Client: The target is a bacterial DUF433 domain-containing protein.

Target sequence: MARYLRAPKTSAQRLELGQYIVADPKICHGKPTFKGTRIMVWQILEELERGMLVDAIVQAWGGKVSRAAVAESMQLARLSLLDENGRLRHPEPTLAAA

Starting minibinder: MIKNLSPEALEFAYEIVSDFLDRYRARVEAQLGPGSPEARAEIITEIRRFVRRLDELIERLEQ

The two are predicted to dock like this:
Amino acid sequence: MARYLRAPKTSAQRLELGQYIVADPKICHGKPTFKGTRIMVWQILEELERGMLVDAIVQAWGGKVSRAAVAESMQLARLSLLDENGRLRHPEPTLAAA
Amino acid sequence: MIKNLSPEALEFAYEIVSDFLDRYRARVEAQLGPGSPEARAEIITEIRRFVRRLDELIERLEQ
């Protein structure tokens, strides 16, 4: 699978992305995960995109990812996709595939 | 606090959605052709649809 615009960034040290979400190089190769778990944020977003309700997602992961953590993941995804004016941060999503 | 992120934090946040965006591109390009203007427009449409769903879900959690 080709990367969209750039190579994946790996953190040299732990970076807190929010109250519930961290990028820790010792965990899942530095991919964003929920603090205290090995559950990657992209897994939650994939379930949301498929139409799962937030409470079903919380139950499916045994409560290891709270409703607040799911809300934070959605806010981070939104911020990564749109700027403050509602425009796409990456308006040419296919350019990097050349 | 999640209203604004530094440029570095935004790059890590992008990792959250990068596989997701790749799947949208692959799906749309299989249907409409790689690199076409129509495919580009549809990818943008899919992204905006996902953002609207996120906004709806966030609003429901706050009630």
């Amino acid at each position: 699978m080709a990367r969209y615009l750039r190579a994946p960034k790996t953190s040299a040290q732990r970076l807190e992305l929010g109250q519930y979400i961290v990028a820790d190089p010792k965990i899942c190769h530095g991919k964003p995960t929920f603090k205290g778990t090995r559950i990657m944020v992209w897994q939650i977003l994939e379930e949301l995109e498929r139409g799962m309700l937030v409470d079903a997602i919380v139950q499916a992961w045994g409560g290891k990812v709270s409703r607040a953590a799911v809300a934070e993941s959605m806010q981070l995804a939104r911020l990564s996709l749109l700027d403050e004016n509602g425009r796409l941060r990456h308006p040419e999503p296919t350019l990097a595939a050349a | 606090m999640i209203k604004n992120l530094s440029p570095e934090a935004l790059e890590f946040a992008y990792e959250i959605v990068s596989d997701f965006l790749d799947r949208y591109r692959a799906r749309v390009e299989a249907q409409l052709g790689p690199g076409s203007p129509e495919a580009r427009a549809e990818i943008i449409t899919e992204i905006r649809r996902f953002v609207r769903r996120l906004d709806e879900l966030i609003e429901r959690l706050e009630q």

Consultant: All structures and binding outcomes here are computed predictions rather than laboratory measurements.

Client: Could F20->L with V51->I give the binder a tighter hold on the target?

Consultant: Yes, a tighter hold is predicted. L20 in the binder's first helix keeps the contact with target E49, and I51 in the second stays against target L81 and L82. The larger isoleucine may fill that hydrophobic patch better, but neither change can be credited separately. This variant becomes the running best.

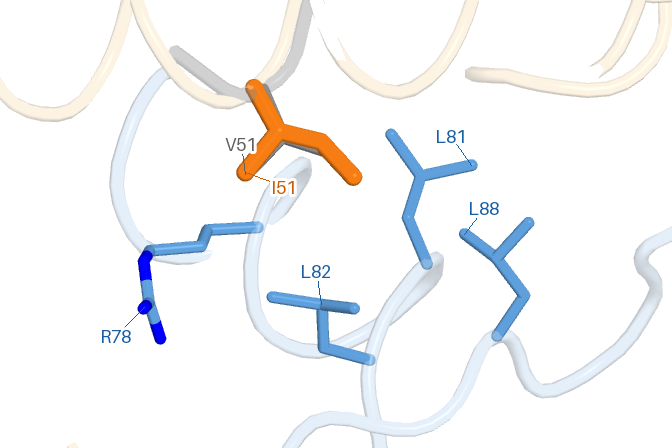
V51->I beside target L81 and L82, with the old side chain gray, the new one orange and target residues blue. Throughout, dashed lines are the polar contacts of just the one model drawn; some don't hold up in repeat predictions, and the text doesn't count them.

Client: Which better describes the Y14->E, F50->L variant: a stronger predicted binder than the running best, or a weaker one?

Consultant: A much weaker one, by prediction. E14, in the first helix, still meets target H90, adding a hydrogen bond to it and a salt bridge to target R6. In the second helix, F50 spans target L48, E49 and L81, whereas L50 reaches only E49. Lost hydrophobic packing may outweigh the polar gains, and both changes are dropped.

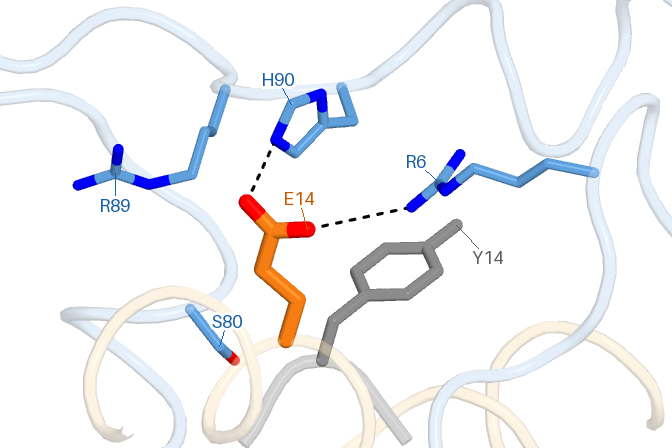
Y14->E near target R6 and H90.

Client: Choose one label for L57->V with L61->A: beneficial, detrimental, or neutral.

Consultant: Beneficial in the prediction. Near the end of the second helix, V57 keeps target M74 and adds L48 and V54, while A61 gives up target V54 and only grazes A71. Smaller side chains may let this end sit more snugly. Both changes join the running best.

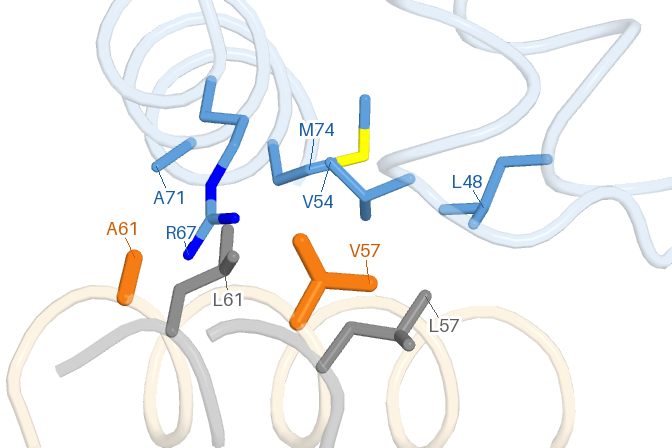
L57->V and L61->A among target L48, V54, A71 and M74.

Client: Could A9->E tighten the hold?

Consultant: No, the predicted hold stays similar. Early in the first helix, glutamate lies against target L15 and L17, which alanine only brushes, but the salt bridge from binder E11 to target K9 disappears. A charged group probably gains little beside leucines. A9 stays.

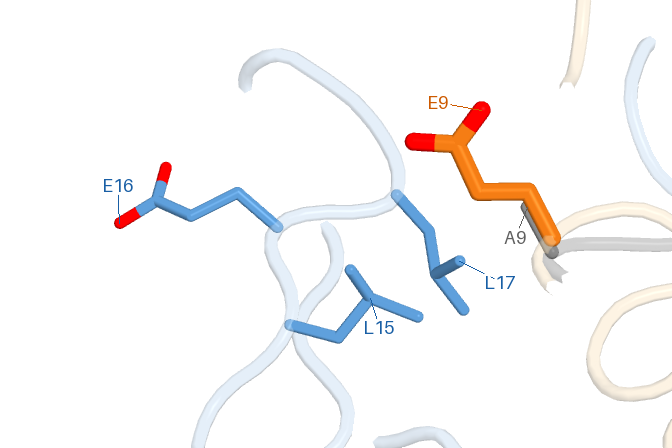
A9->E next to target L15 and L17.

Client: Is the F12->I variant a stronger predicted binder than the running best, or a weaker one?

Consultant: A stronger one, as modelled. This first-helix position keeps target K9 and S11 but trades L15, L17 and A23 for T10 and P32. Binder E15 also gains packing against target K31 and P32, so the compact side chain may seat the helix better against these loops. I12 is carried forward.

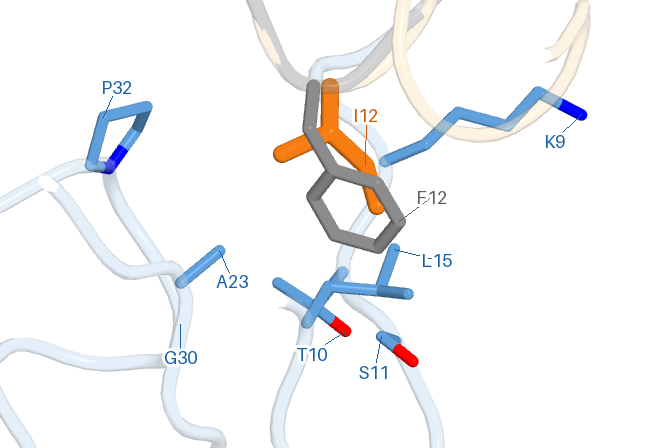
F12->I with target K9, T10, S11, L15, A23 and P32.

Client: How would you label E29->A: beneficial, detrimental, or neutral?

Consultant: Neutral for predicted binding. Neither side chain makes lasting contact with the target from this spot in the first helix, which probably explains it. E29 stays.

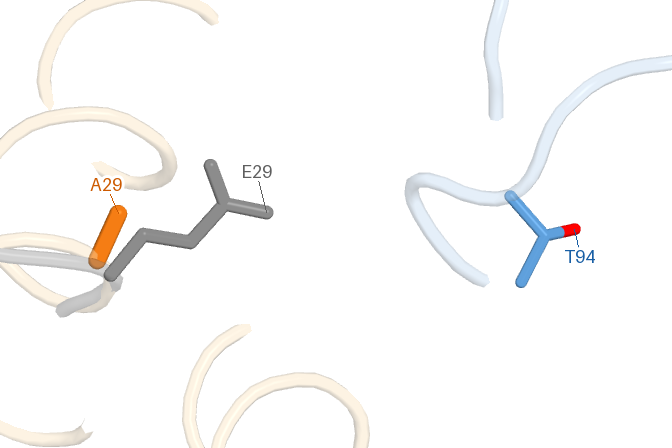
E29->A with target T94.

Client: Could I47->F with R53->N give a tighter hold?

Consultant: No, a far looser hold is predicted. In the second helix, F47 keeps target L88, loses L95 and reaches L81, E92 and P93, while N53 loses arginine's packing on target L48. The ring may displace the target's tail, or the L48 contact may matter. Neither change is kept.

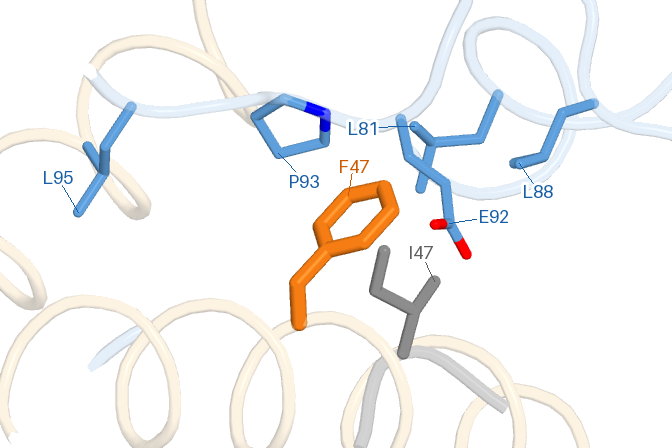
I47->F among target L81, L88, E92, P93 and L95.

Client: Which describes the Y14->P, R25->K variant: stronger or weaker in the prediction?

Consultant: Much weaker predicted binding. P14 loses target H90 and only skims S80, and K25, further along the first helix, loosens the contact with target T94. Proline lacks the backbone hydrogen that a helix needs for bonding, making it the likelier cause. Both are discarded.

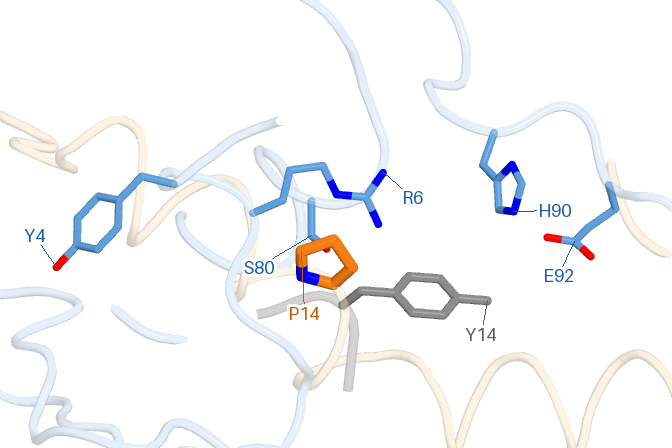
Y14->P near target S80 and H90.

Client: Choose a label for K3->E: beneficial, detrimental, or neutral.

Consultant: Neutral, as computed. Either residue in the binder's opening loop just grazes target L79, so the charge reversal seems to have little to act on. K3 stays.

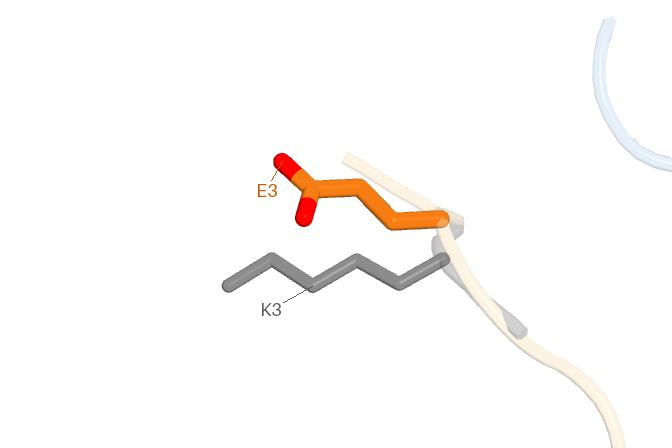
K3->E, with no target residue near enough to draw.

Client: Could Y14->P by itself tighten the hold?

Consultant: No, the modelled hold is far looser, so proline does harm without R25->K. Target H90 is again lost, and binder E11 and I12 both let go of target K9, which fits a disturbed helix. Y14 stays.

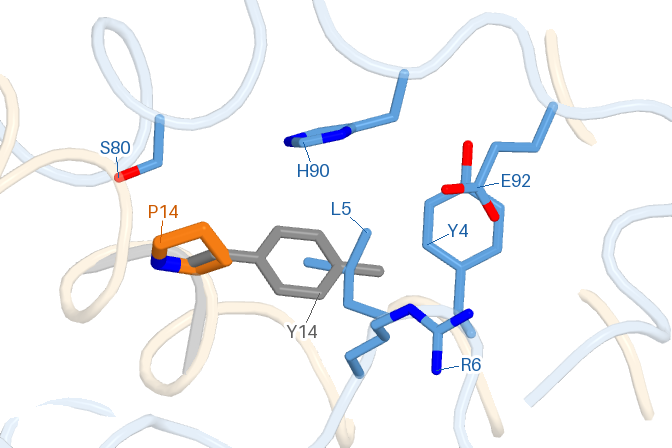
Y14->P with target R6, S80 and H90.

Client: Is the Y24->W, F50->M variant predicted to bind more strongly than the running best, or more weakly?

Consultant: Neither; predicted binding is equivalent. W24, in the first helix, still rests on target E49 but lacks tyrosine's hydrogen bond. M50 loses target L81 yet keeps L45 and E49, so a long, flexible side chain may cover enough of the ring's role. Neither is adopted.

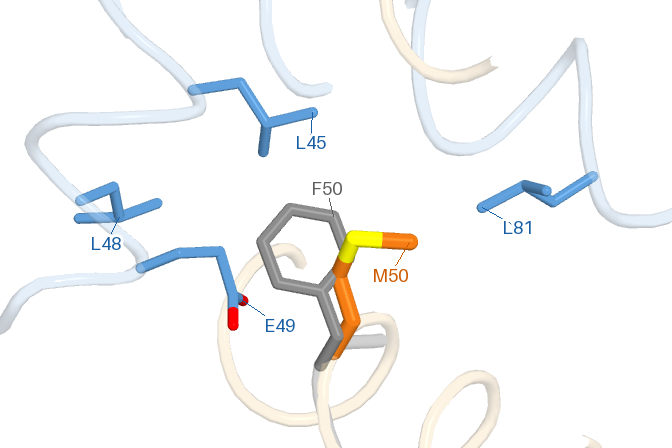
F50->M facing target L45, L48, E49 and L81.

Client: Is I16->V with R48->K beneficial, detrimental, or neutral?

Consultant: Neutral in the prediction. V16 loses target L76 but remains in the hydrophobic pocket formed by P32, V41, L45 and A77. K48, in the second helix, loses arginine's hydrogen bond to the backbone of target G86. Both losses appear tolerable, and the running best stands.

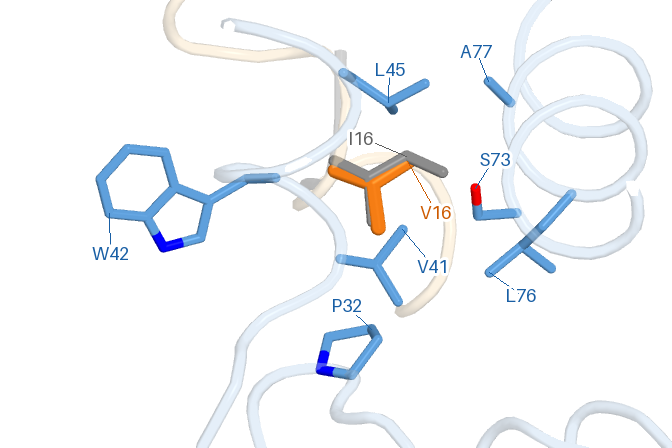
I16->V among target P32, V41, L45, L76 and A77.

Client: Could R40->K give a tighter hold?

Consultant: No, the computed hold stays similar. Arginine, early in the second helix, leans on target T94, while lysine finds no stable partner. That contact seems to add little. R40 stays.

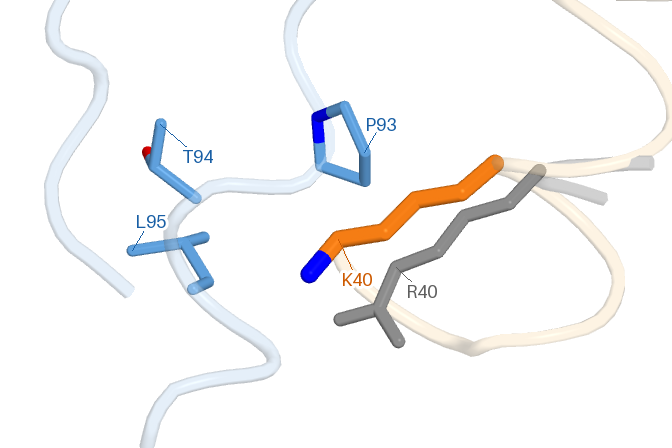
R40->K near target P93, T94 and L95.

Client: Which describes the Y14->K variant: a stronger predicted binder or a weaker one?

Consultant: Neither; it is expected to bind equivalently. K14 exchanges target H90 for S80, and the backbone of binder A13 gains a hydrogen bond to S80. Binder E11 and I12 lose target K9 here too, so proline's penalty more likely reflects backbone strain than those lost contacts. Y14 is retained.

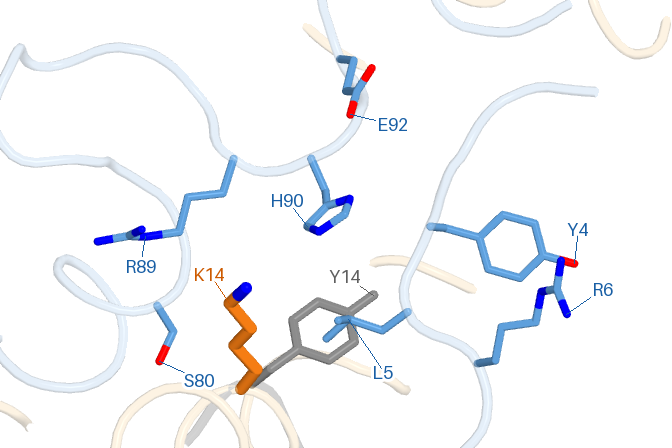
Y14->K near target S80 and H90.

Client: Choose one label for F50->I with I58->H: beneficial, detrimental, or neutral.

Consultant: Strongly detrimental to predicted binding. I50 no longer holds target L45, E49 or L81. H58, late in the second helix, keeps target M74 and swaps Q75 for A71. Isoleucine may lack the reach of phenylalanine or methionine, though the more polar histidine could also be responsible. Both are dropped.

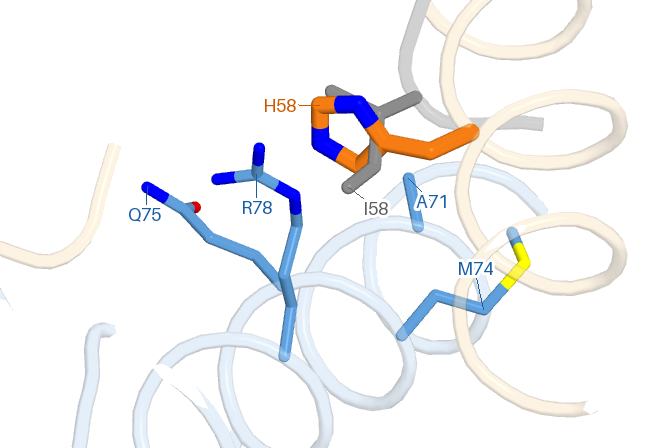
I58->H beside target A71, M74 and Q75.

Client: Could P34->F with I43->Q tighten the hold?

Consultant: No, a similar hold is predicted. In the loop between the binder's helices, P34 only brushes target M1, and F34 has no lasting contact. In the second helix, Q43 grazes target P91 instead of T94 and L95. Both positions seem peripheral, and neither change is kept.

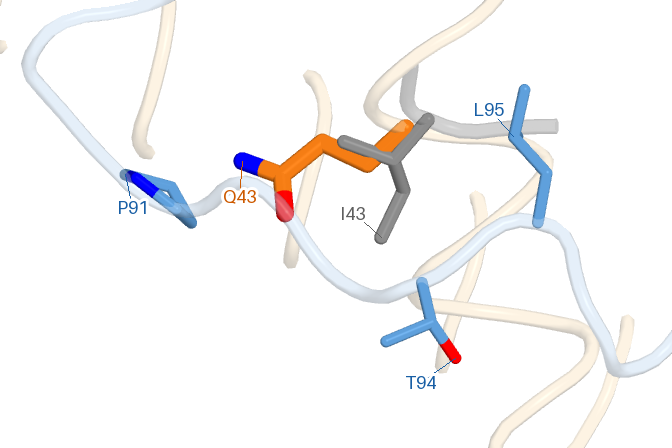
I43->Q near target P91, T94 and L95.

Client: Is the E29->L, R48->F variant stronger or weaker in the prediction?

Consultant: Neither; modelled binding is equivalent. L29 only skims target A97 and A98. F48 replaces the hydrogen bond to target G86 with packing against L82, possibly an even trade. The running best is unchanged.

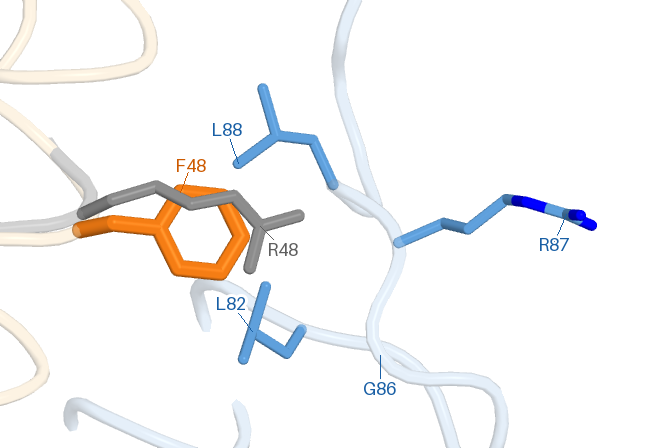
R48->F beside target L82 and G86.

Client: Is A13->L with L54->W beneficial, detrimental, or neutral?

Consultant: Highly detrimental, by prediction. L13, in the first helix, still meets target L76. W54, in the second, keeps target M74, A77 and R78 and adds L81. However, binder M1 and I2 lose their contacts with target Q75, suggesting that added bulk at one or both positions shifts the binder. Both changes are rejected.

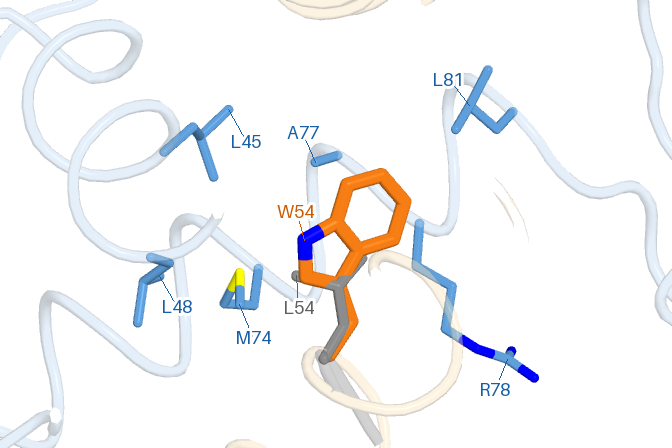
L54->W among target M74, A77, R78 and L81.

Client: Which design is best overall?

Consultant: The one carrying F12->I, F20->L, V51->I, L57->V and L61->A. It is predicted to bind far better than the start, with a confidently modelled interface.

Final sequence: MIKNLSPEALEIAYEIVSDLLDRYRARVEAQLGPGSPEARAEIITEIRRFIRRLDEVIERAEQ

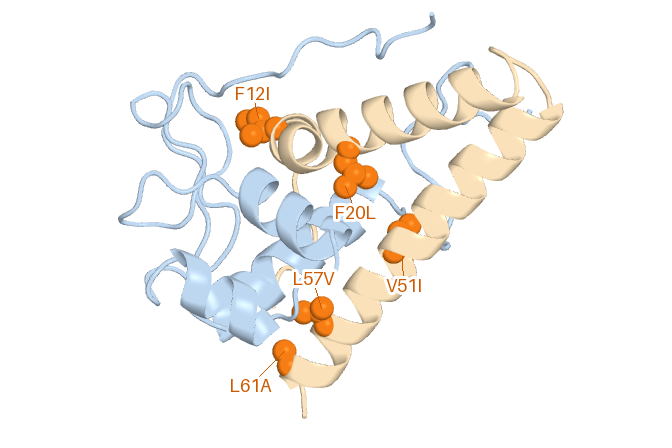
The whole final complex, with the target pale blue, the binder pale orange and side chains that differ from the start as orange spheres.

Client: What does this target want from a binder?

Consultant: The predictions favor closely fitted hydrophobic side chains against the target helices carrying L45 to E49 and M74 to L82. Binder I16, V17, L20, I47, F50, I51, L54, V57 and I58 carry that core, while I12 meets the target's loops at K9 and P32. Salt bridges line the edges, including binder R23 to target E46 and binder D55 to target R78, though neither is probed directly.

They favor isoleucine over phenylalanine at binder position 12, isoleucine or valine at 16, a far-reaching side chain such as phenylalanine or methionine at 50, and the small pair V57 and A61. Positions 3, 9, 29, 34, 40, 43 and 48 look tolerant, and 14 accepts tyrosine or lysine.

The clearest thing to avoid is proline at binder position 14. The predictions also disfavor added bulk at 13, 47 and 54, leucine or isoleucine at 50, and E14, N53 and H58, although each appears only in a paired change, so its own share of the loss is uncertain.